# Reshaping a minibinder against a DUF985 protein

The target was a DUF985 domain-containing protein from Actinomycetota, possibly a single domain of a longer chain.

Target sequence: MSESGNPDQRPETARRFDLAPHPEGGWFRRTWASGVAVETPGGERPAATCIHYLLTPGEESAWHVVASDEIWLWHGPGTLELRLGGAGDGPGEGESIVLGPDHAGGHVAQGIVPAGVWQTSRLAGDAEVLVTCIVSPGFSFDDWRLAE

The binder was a 94-residue minibinder.

Starting sequence: GVEEALEKFKRRLAWFEKVIKKEVKQGKDQIPLQIAPGVKITKEELDEVTKKAAEITKKFVKEKTGKDFEVEGTGELDQHGEPMLINNLIFIKN

Predicted structure:
């Protein structure tokens, strides 16, 4: 017998890519983890990991920090503002990186968040944004923390 | 081991309280959760962890939202032996 018989209620793109809610907000799924292991201060990690990550209207990636470098690779269609908050005990002032289609107007296709730097993201318009996030050394929730 | 995996699972499940409350408030009656406990377990241990994690999730959601959900759990191991638990919450009307 199927689960409930109800249709899948996720946003269309989350259904297409089989994404689930992320505790920071938005939708995600790990798509790959390297078979190469490296040692870190927090223990052994894959050399790198990848997720698909999706923000739809009304969603945001809450302020969080990760102990590894993170690369945001933009896939569109909308525009995403990735804001950095410094490396202090909580998010502070910092720069923004705008991922989007207007490359002539200064949008970029790739944003890099250095290890230990607070980060948040939100849509800059009404269109959803799909990204790939790469974390190296590979992501562990033991290395991740929400603000608050 | 099983005990350590479930202990970490409880801590990580708590991170989803806000997400779960939001989805329930929006009237969702099927909420998939993917939670990696962050410890290595054997393939043989995965069934026990999956079943117990589903029970823990059901209790947590009832406590935090007042709503009964069945939890349909499945588990996989990634290439490093870390479990990925999929706890599909299915609303029980009452």

The site included the target's N-terminal loop around Q9 and R10, a stretch from A20 to P23, and a patch where aromatic F141 and W144 flank acidic D142. Below, target residues are identified as such, and all others belong to the binder. All structures and effects on binding were computed rather than measured.

## Trial 1: D29->T

With D29->T, the binder's engagement with the target was predicted to be severely impaired. D29, in a loop, had hydrogen-bonded to target Q9 through both backbone and side chain. Threonine can also form hydrogen bonds, but the variant could not be placed reliably, leaving the cause unclear. The starting design was kept.

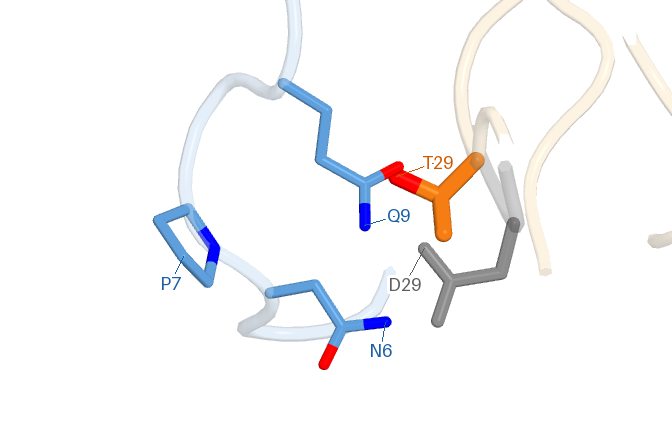
D29->T overlaid on the earlier pose, with the old side chain gray, the new one orange, and target N6, P7 and Q9 blue. Only one of the repeated predictions is pictured each time, with dashes for its possible hydrogen bonds; the text goes by what most predictions agree on, which may be fewer bonds.

## Trial 2: H80->A

For the H80->A variant, binding was expected to stay about level with the start. Loop residue H80 had hydrogen-bonded to the backbone of target S34 and rested against target G35. Alanine made no lasting contact, and Q79 lost its bond to the backbone of target A33, while E23 met target W27. These loop contacts therefore seemed dispensable, although the mutation was not kept.

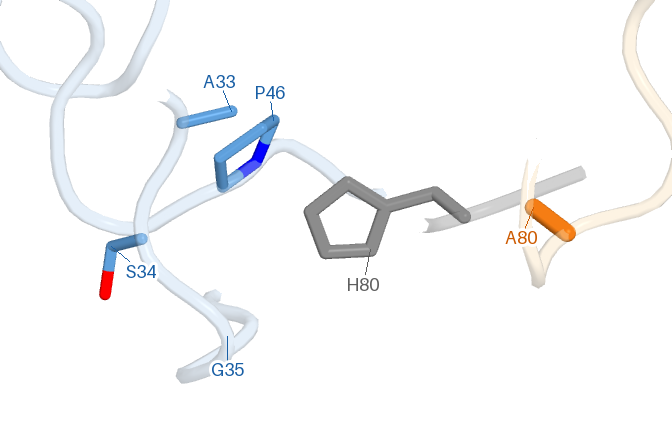
H80->A beside target A33, S34 and G35.

## Trial 3: K28->N, D29->L, P32->E

The predicted effect of K28->N, D29->L and P32->E on affinity was strongly detrimental. K28 and D29 had held target Q9, while P32, in the first strand, lay against target R10. Glutamate might in principle pair with that arginine, but no dependable complex emerged, and the set was dropped.

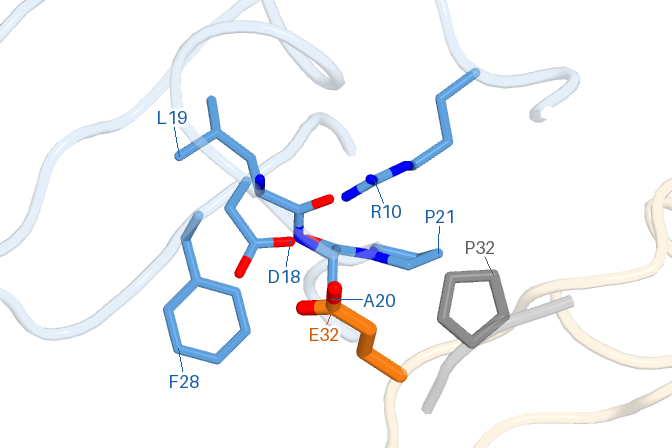
P32->E on the earlier pose, near target R10, A20 and P21.

## Trial 4: D29->L

When the binder took on D29->L alone, its modelled engagement fell far below that of the start. Leucine's side chain cannot hydrogen-bond to target Q9 as aspartate's had. That loss may have contributed, though the discarded variant's placement was too uncertain to tell.

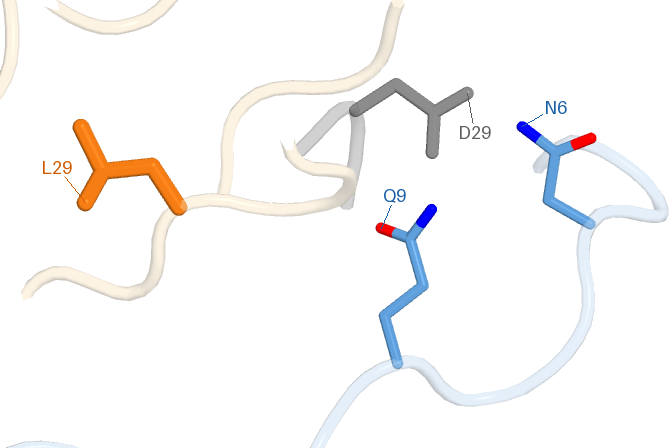
D29->L on the earlier pose, beside target N6 and Q9.

## Trial 5: V19->Y, K28->L, D29->H

Once V19->Y, K28->L and D29->H were introduced, binding was expected to decrease sharply. V19, in the first helix, had nestled against target P21 and P23, where tyrosine might be too bulky. Both loop residues touching target Q9 changed too, and without a trustworthy structure none could be singled out. The start remained the best design so far.

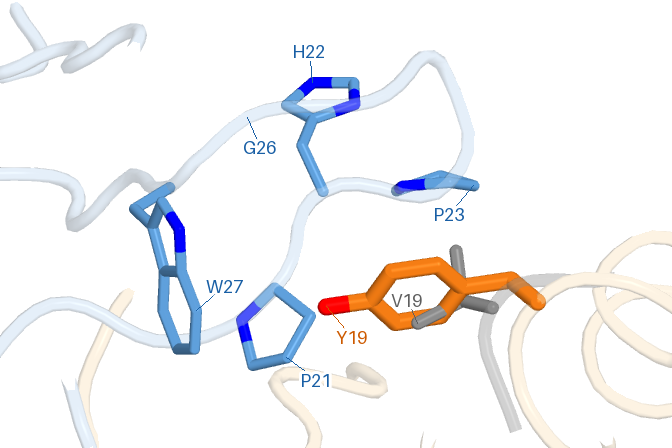
V19->Y on the earlier pose, near target P21, H22 and P23.

## Trial 6: D29->T, Q30->E, Q79->E

Together, D29->T, Q30->E and Q79->E were very harmful to predicted affinity and were set aside. Q30, in the first strand, had only grazed target N6 and Q9, while loop residue Q79 had bonded to the backbone of target A33. No clear binding mode emerged. Since D29->T had already been damaging alone, the trial said little about the glutamates.

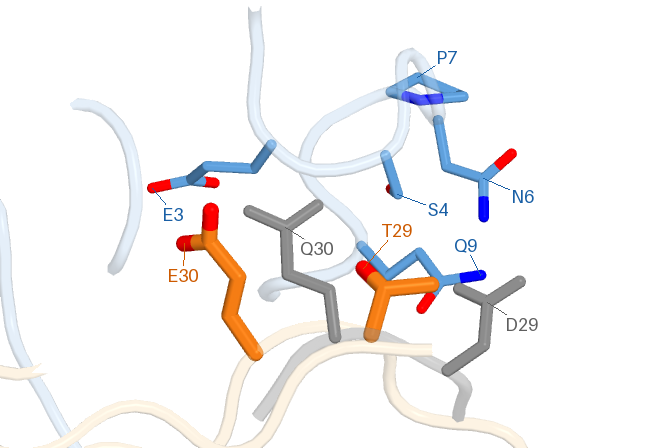
Q30->E and D29->T on the earlier pose, near target E3, N6 and Q9.

## Trial 7: K28->Y

With K28->Y, engagement was predicted to be greatly weakened, so lysine stayed. Its flexible side chain had lain against target Q9. A rigid aromatic ring may fit this loop poorly, although no reliable placement was available to confirm it.

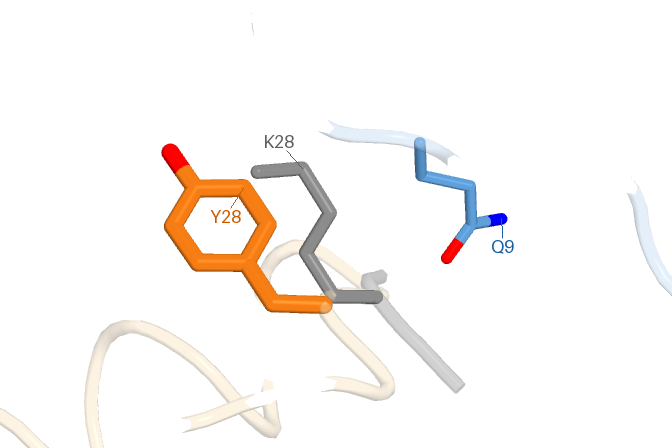
K28->Y on the earlier pose, beside target Q9.

## Trial 8: K28->R, D29->G, Q34->N

The variant carrying K28->R, D29->G and Q34->N was expected to bind far less well than the start. Arginine preserved the charge, but glycine removed a side chain that bonded to target Q9, and asparagine shortened a first-strand residue touching target A20. The complex was too uncertain to separate these effects, and none was carried forward.

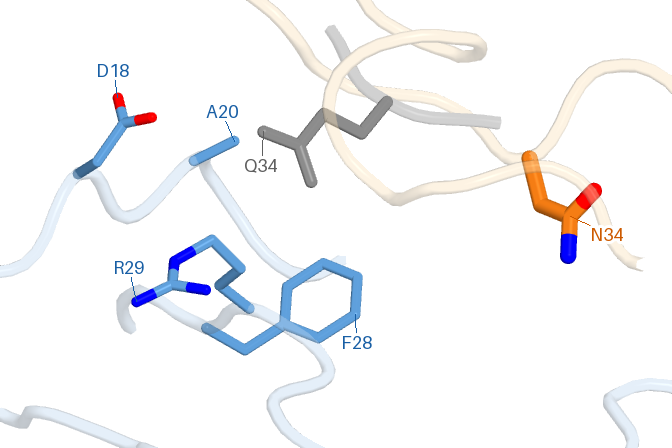
Q34->N on the earlier pose, near target D18, A20 and R29.

## Trial 9: F16->Q, D29->H, H80->R

The computed effect of F16->Q, D29->H and H80->R on affinity was a large loss. F16, in the first helix, had covered target P23, a ring-to-ring contact that polar glutamine would probably replace poorly. The other mutations altered the partners of target Q9 and S34. The variant had no convincing placement and was dropped.

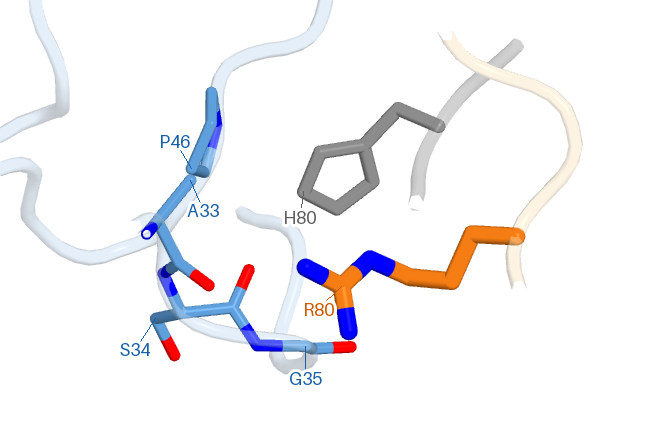
H80->R on the earlier pose, beside target A33, S34 and G35.

## Trial 10: K8->A, D29->L, N88->D

When the binder took on K8->A, D29->L and N88->D, predicted engagement was badly impaired, and the start again stood. Alanine removed the charge behind a first-helix salt bridge to target D142, whereas N88, in the third strand, had no stable contact to lose. The new arrangement was unresolved, and D29->L alone could have accounted for the decline.

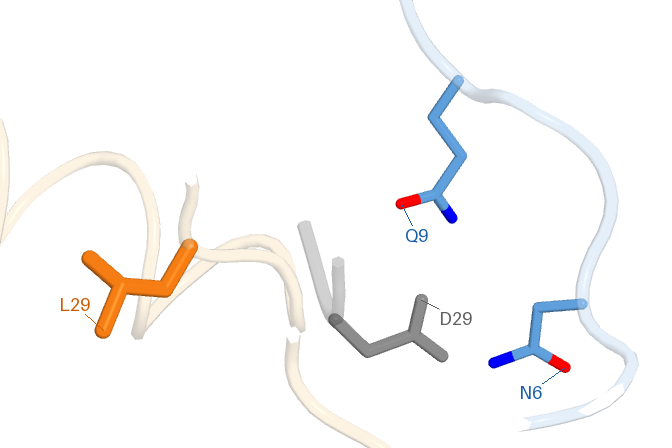
D29->L on the earlier pose, with target N6 and Q9.

## Trial 11: R12->Y, W15->L, D29->T

Once R12->Y, W15->L and D29->T were combined, binding was expected to increase greatly over the start. In the first helix, R12 had touched target F141 and formed a salt bridge with target D142. Tyrosine lay against both and hydrogen-bonded to target S140 and D142, including the latter's backbone. A ring tipped with a hydroxyl plausibly suited this partly aromatic, partly polar patch.

L15 retained tryptophan's contacts with target F141 and W144, and T29 retained the bonds to target Q9. Elsewhere, F16 reached target F141, E23 met target P21, and Q34 moved from target A20 to target R29. Because D29->T had been harmful alone, the helix mutations probably supplied the gain, though neither was tested separately. All three were carried forward.

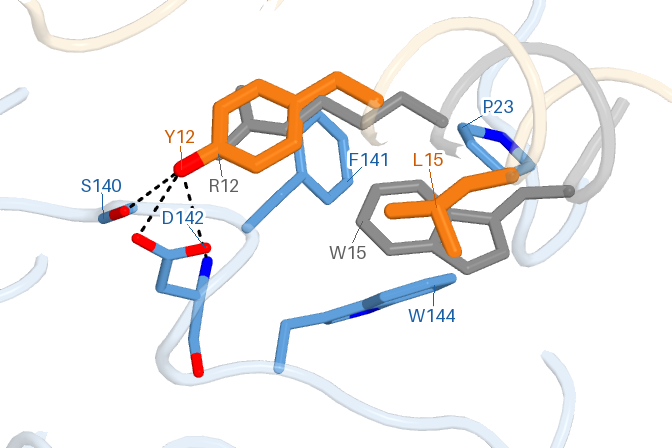
R12->Y and W15->L beside target S140, F141, D142 and W144.

## Trial 12: K28->W, Q34->L, M84->D

The predicted effect of K28->W, Q34->L and M84->D on affinity was strongly detrimental relative to the new best design. W28 left target Q9 for target D8, R10 and W27. L34 touched target F141 but gave up a hydrogen bond to the backbone of target R30, and D84, in the third strand, lost methionine's contact with that arginine. The binder shifted, separating T29 from target Q9 and P32 from target R10. New contacts from L85 and I86 apparently did not compensate, and the set was dropped.

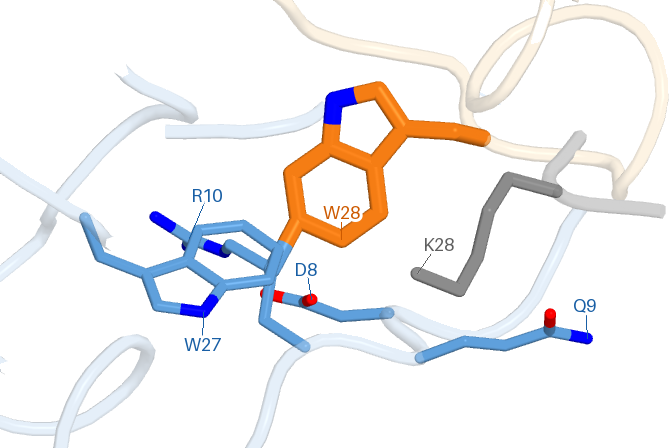
K28->W among target D8, Q9, R10 and W27.

## Trial 13: Y12->R, T29->Y, K40->N

With Y12->R, T29->Y and K40->N, engagement was predicted to suffer heavily. Arginine restored the salt bridge to target D142 at the cost of tyrosine's hydrogen bonds. Y29 bonded to the backbone of target P21 instead of target Q9, loop residue N40 lost lysine's salt bridge to target E44, and the binder moved. This fitted a preference for Y12 without isolating it, and nothing was kept.

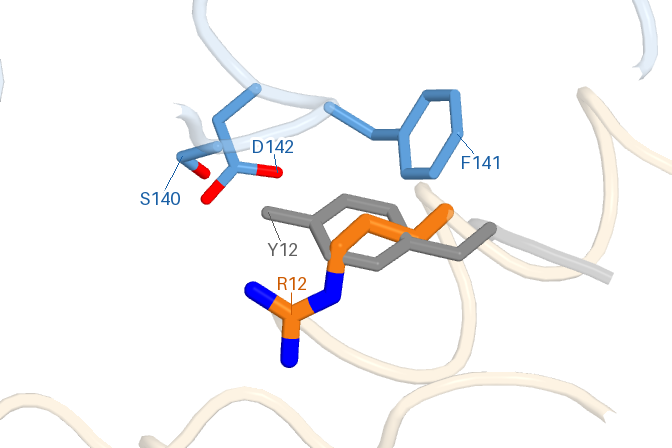
Y12->R beside target S140, F141 and D142.

## Trial 14: Q30->E

For the Q30->E variant, binding was expected to fall far below the best design so far, where Q30 hydrogen-bonded to target S2. Glutamate has a similar shape, but its side chain donates no hydrogen bond, and its charge might be repelled by nearby target E3. With no reliable complex, both explanations remained tentative. Glutamine stayed.

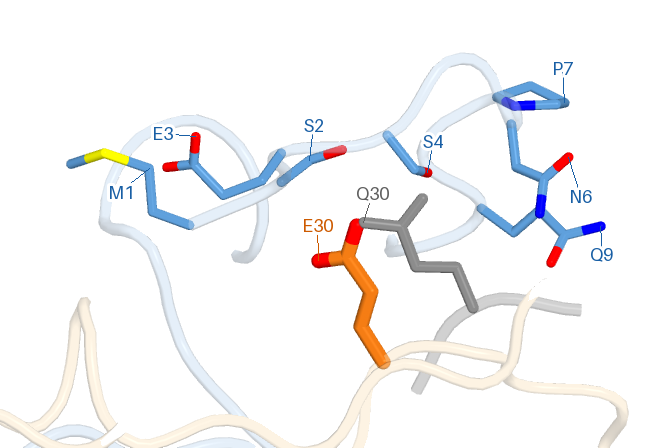
Q30->E on the earlier pose, near target S2, E3 and S4.

## Trial 15: L15->R, K28->F, Q34->Y

Together, L15->R, K28->F and Q34->Y were very unfavorable for computed affinity and were not retained. R15 still touched target F141 and W144 and added a bond to the former's backbone, but a charge beside these rings may have been costly to bury. F28 stayed against target Q9. Y34 traded contacts with target R29 and R30 for target F28, and E82 came close to the like-charged target E44.

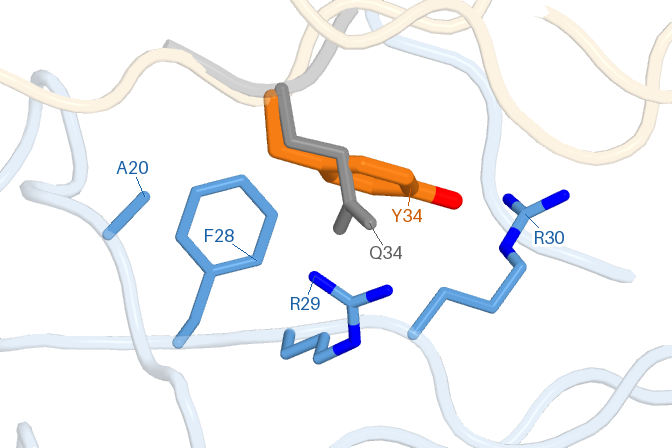
Q34->Y beside target A20, F28, R29 and R30.

## Trial 16: N88->I

When the binder took on N88->I, its engagement was predicted to be enhanced, and the mutation was kept. N88 had merely brushed target M1, and isoleucine made no persistent contact, so direct interactions did not explain the gain. Isoleucine favors strands and may have steadied the third one. Elsewhere, E76 gained a salt bridge to target R29, T29 met target N6 and F91 met target S4, while H80 released target S34 and A37.

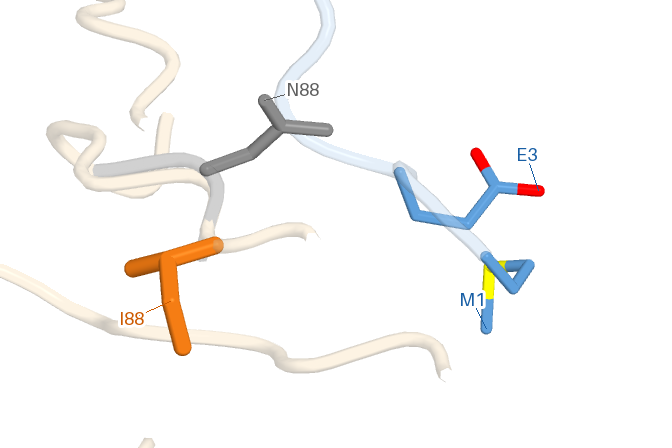
N88->I near target M1 and E3.

## Trial 17: R11->E

With R11->E in place, binding was expected to stay about level with the best design so far. In the first helix, a salt bridge to target D142 became a close pairing of negative charges. The contacts did not explain this tolerance, though water may screen such a pair. R11 was retained.

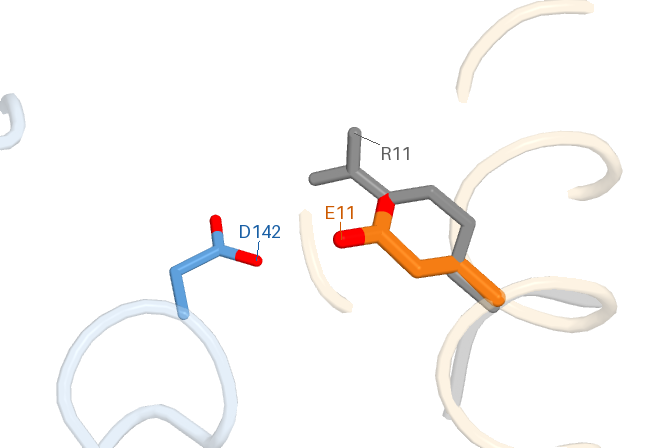
R11->E beside target D142.

## What the predictions favor

The best design overall came from trial 16. It carried R12->Y, W15->L, D29->T and N88->I, had a confidently modelled interface, and was predicted to bind far better than the start.

Final sequence: GVEEALEKFKRYLALFEKVIKKEVKQGKTQIPLQIAPGVKITKEELDEVTKKAAEITKKFVKEKTGKDFEVEGTGELDQHGEPMLINILIFIKN

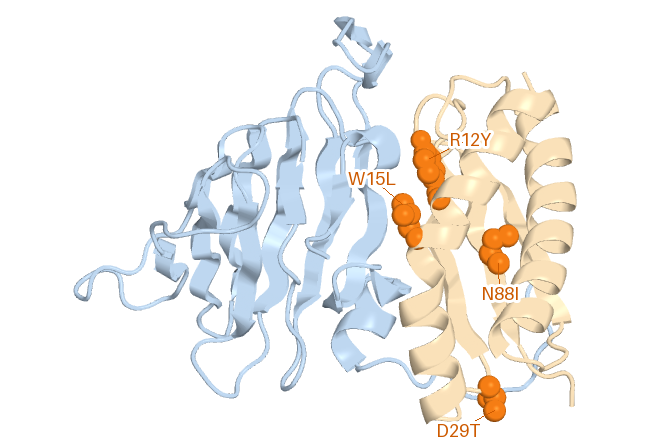
The final complex, with the target pale blue, the binder pale orange, and side chains that differ from the start as orange spheres.

On the first helix, the predictions favored tyrosine at position 12, bonding to target S140 and D142, together with leucine at 15 against target F141 and W144. Nonpolar F16 and V19 covered target P23 and P21. K8 and R11 paired with target D142, although the charge at 11 appeared optional.

Along the target's N-terminal loop, the favored design had flexible lysine at 28, a small hydrogen-bonding residue at 29, neutral glutamine at 30 and proline at 32. Threonine at 29 fared well only alongside the helix mutations. Polar Q34 and acidic E76 held target R29, M84 and L85 lay against target R30, and isoleucine at 88 seemed to help indirectly.

The clearest things to avoid, each tested alone, were tyrosine at 28, leucine at 29 and glutamate at 30. Combined mutations also argued, less firmly, against other aromatics at 28, arginine at 15, and leucine or tyrosine at 34.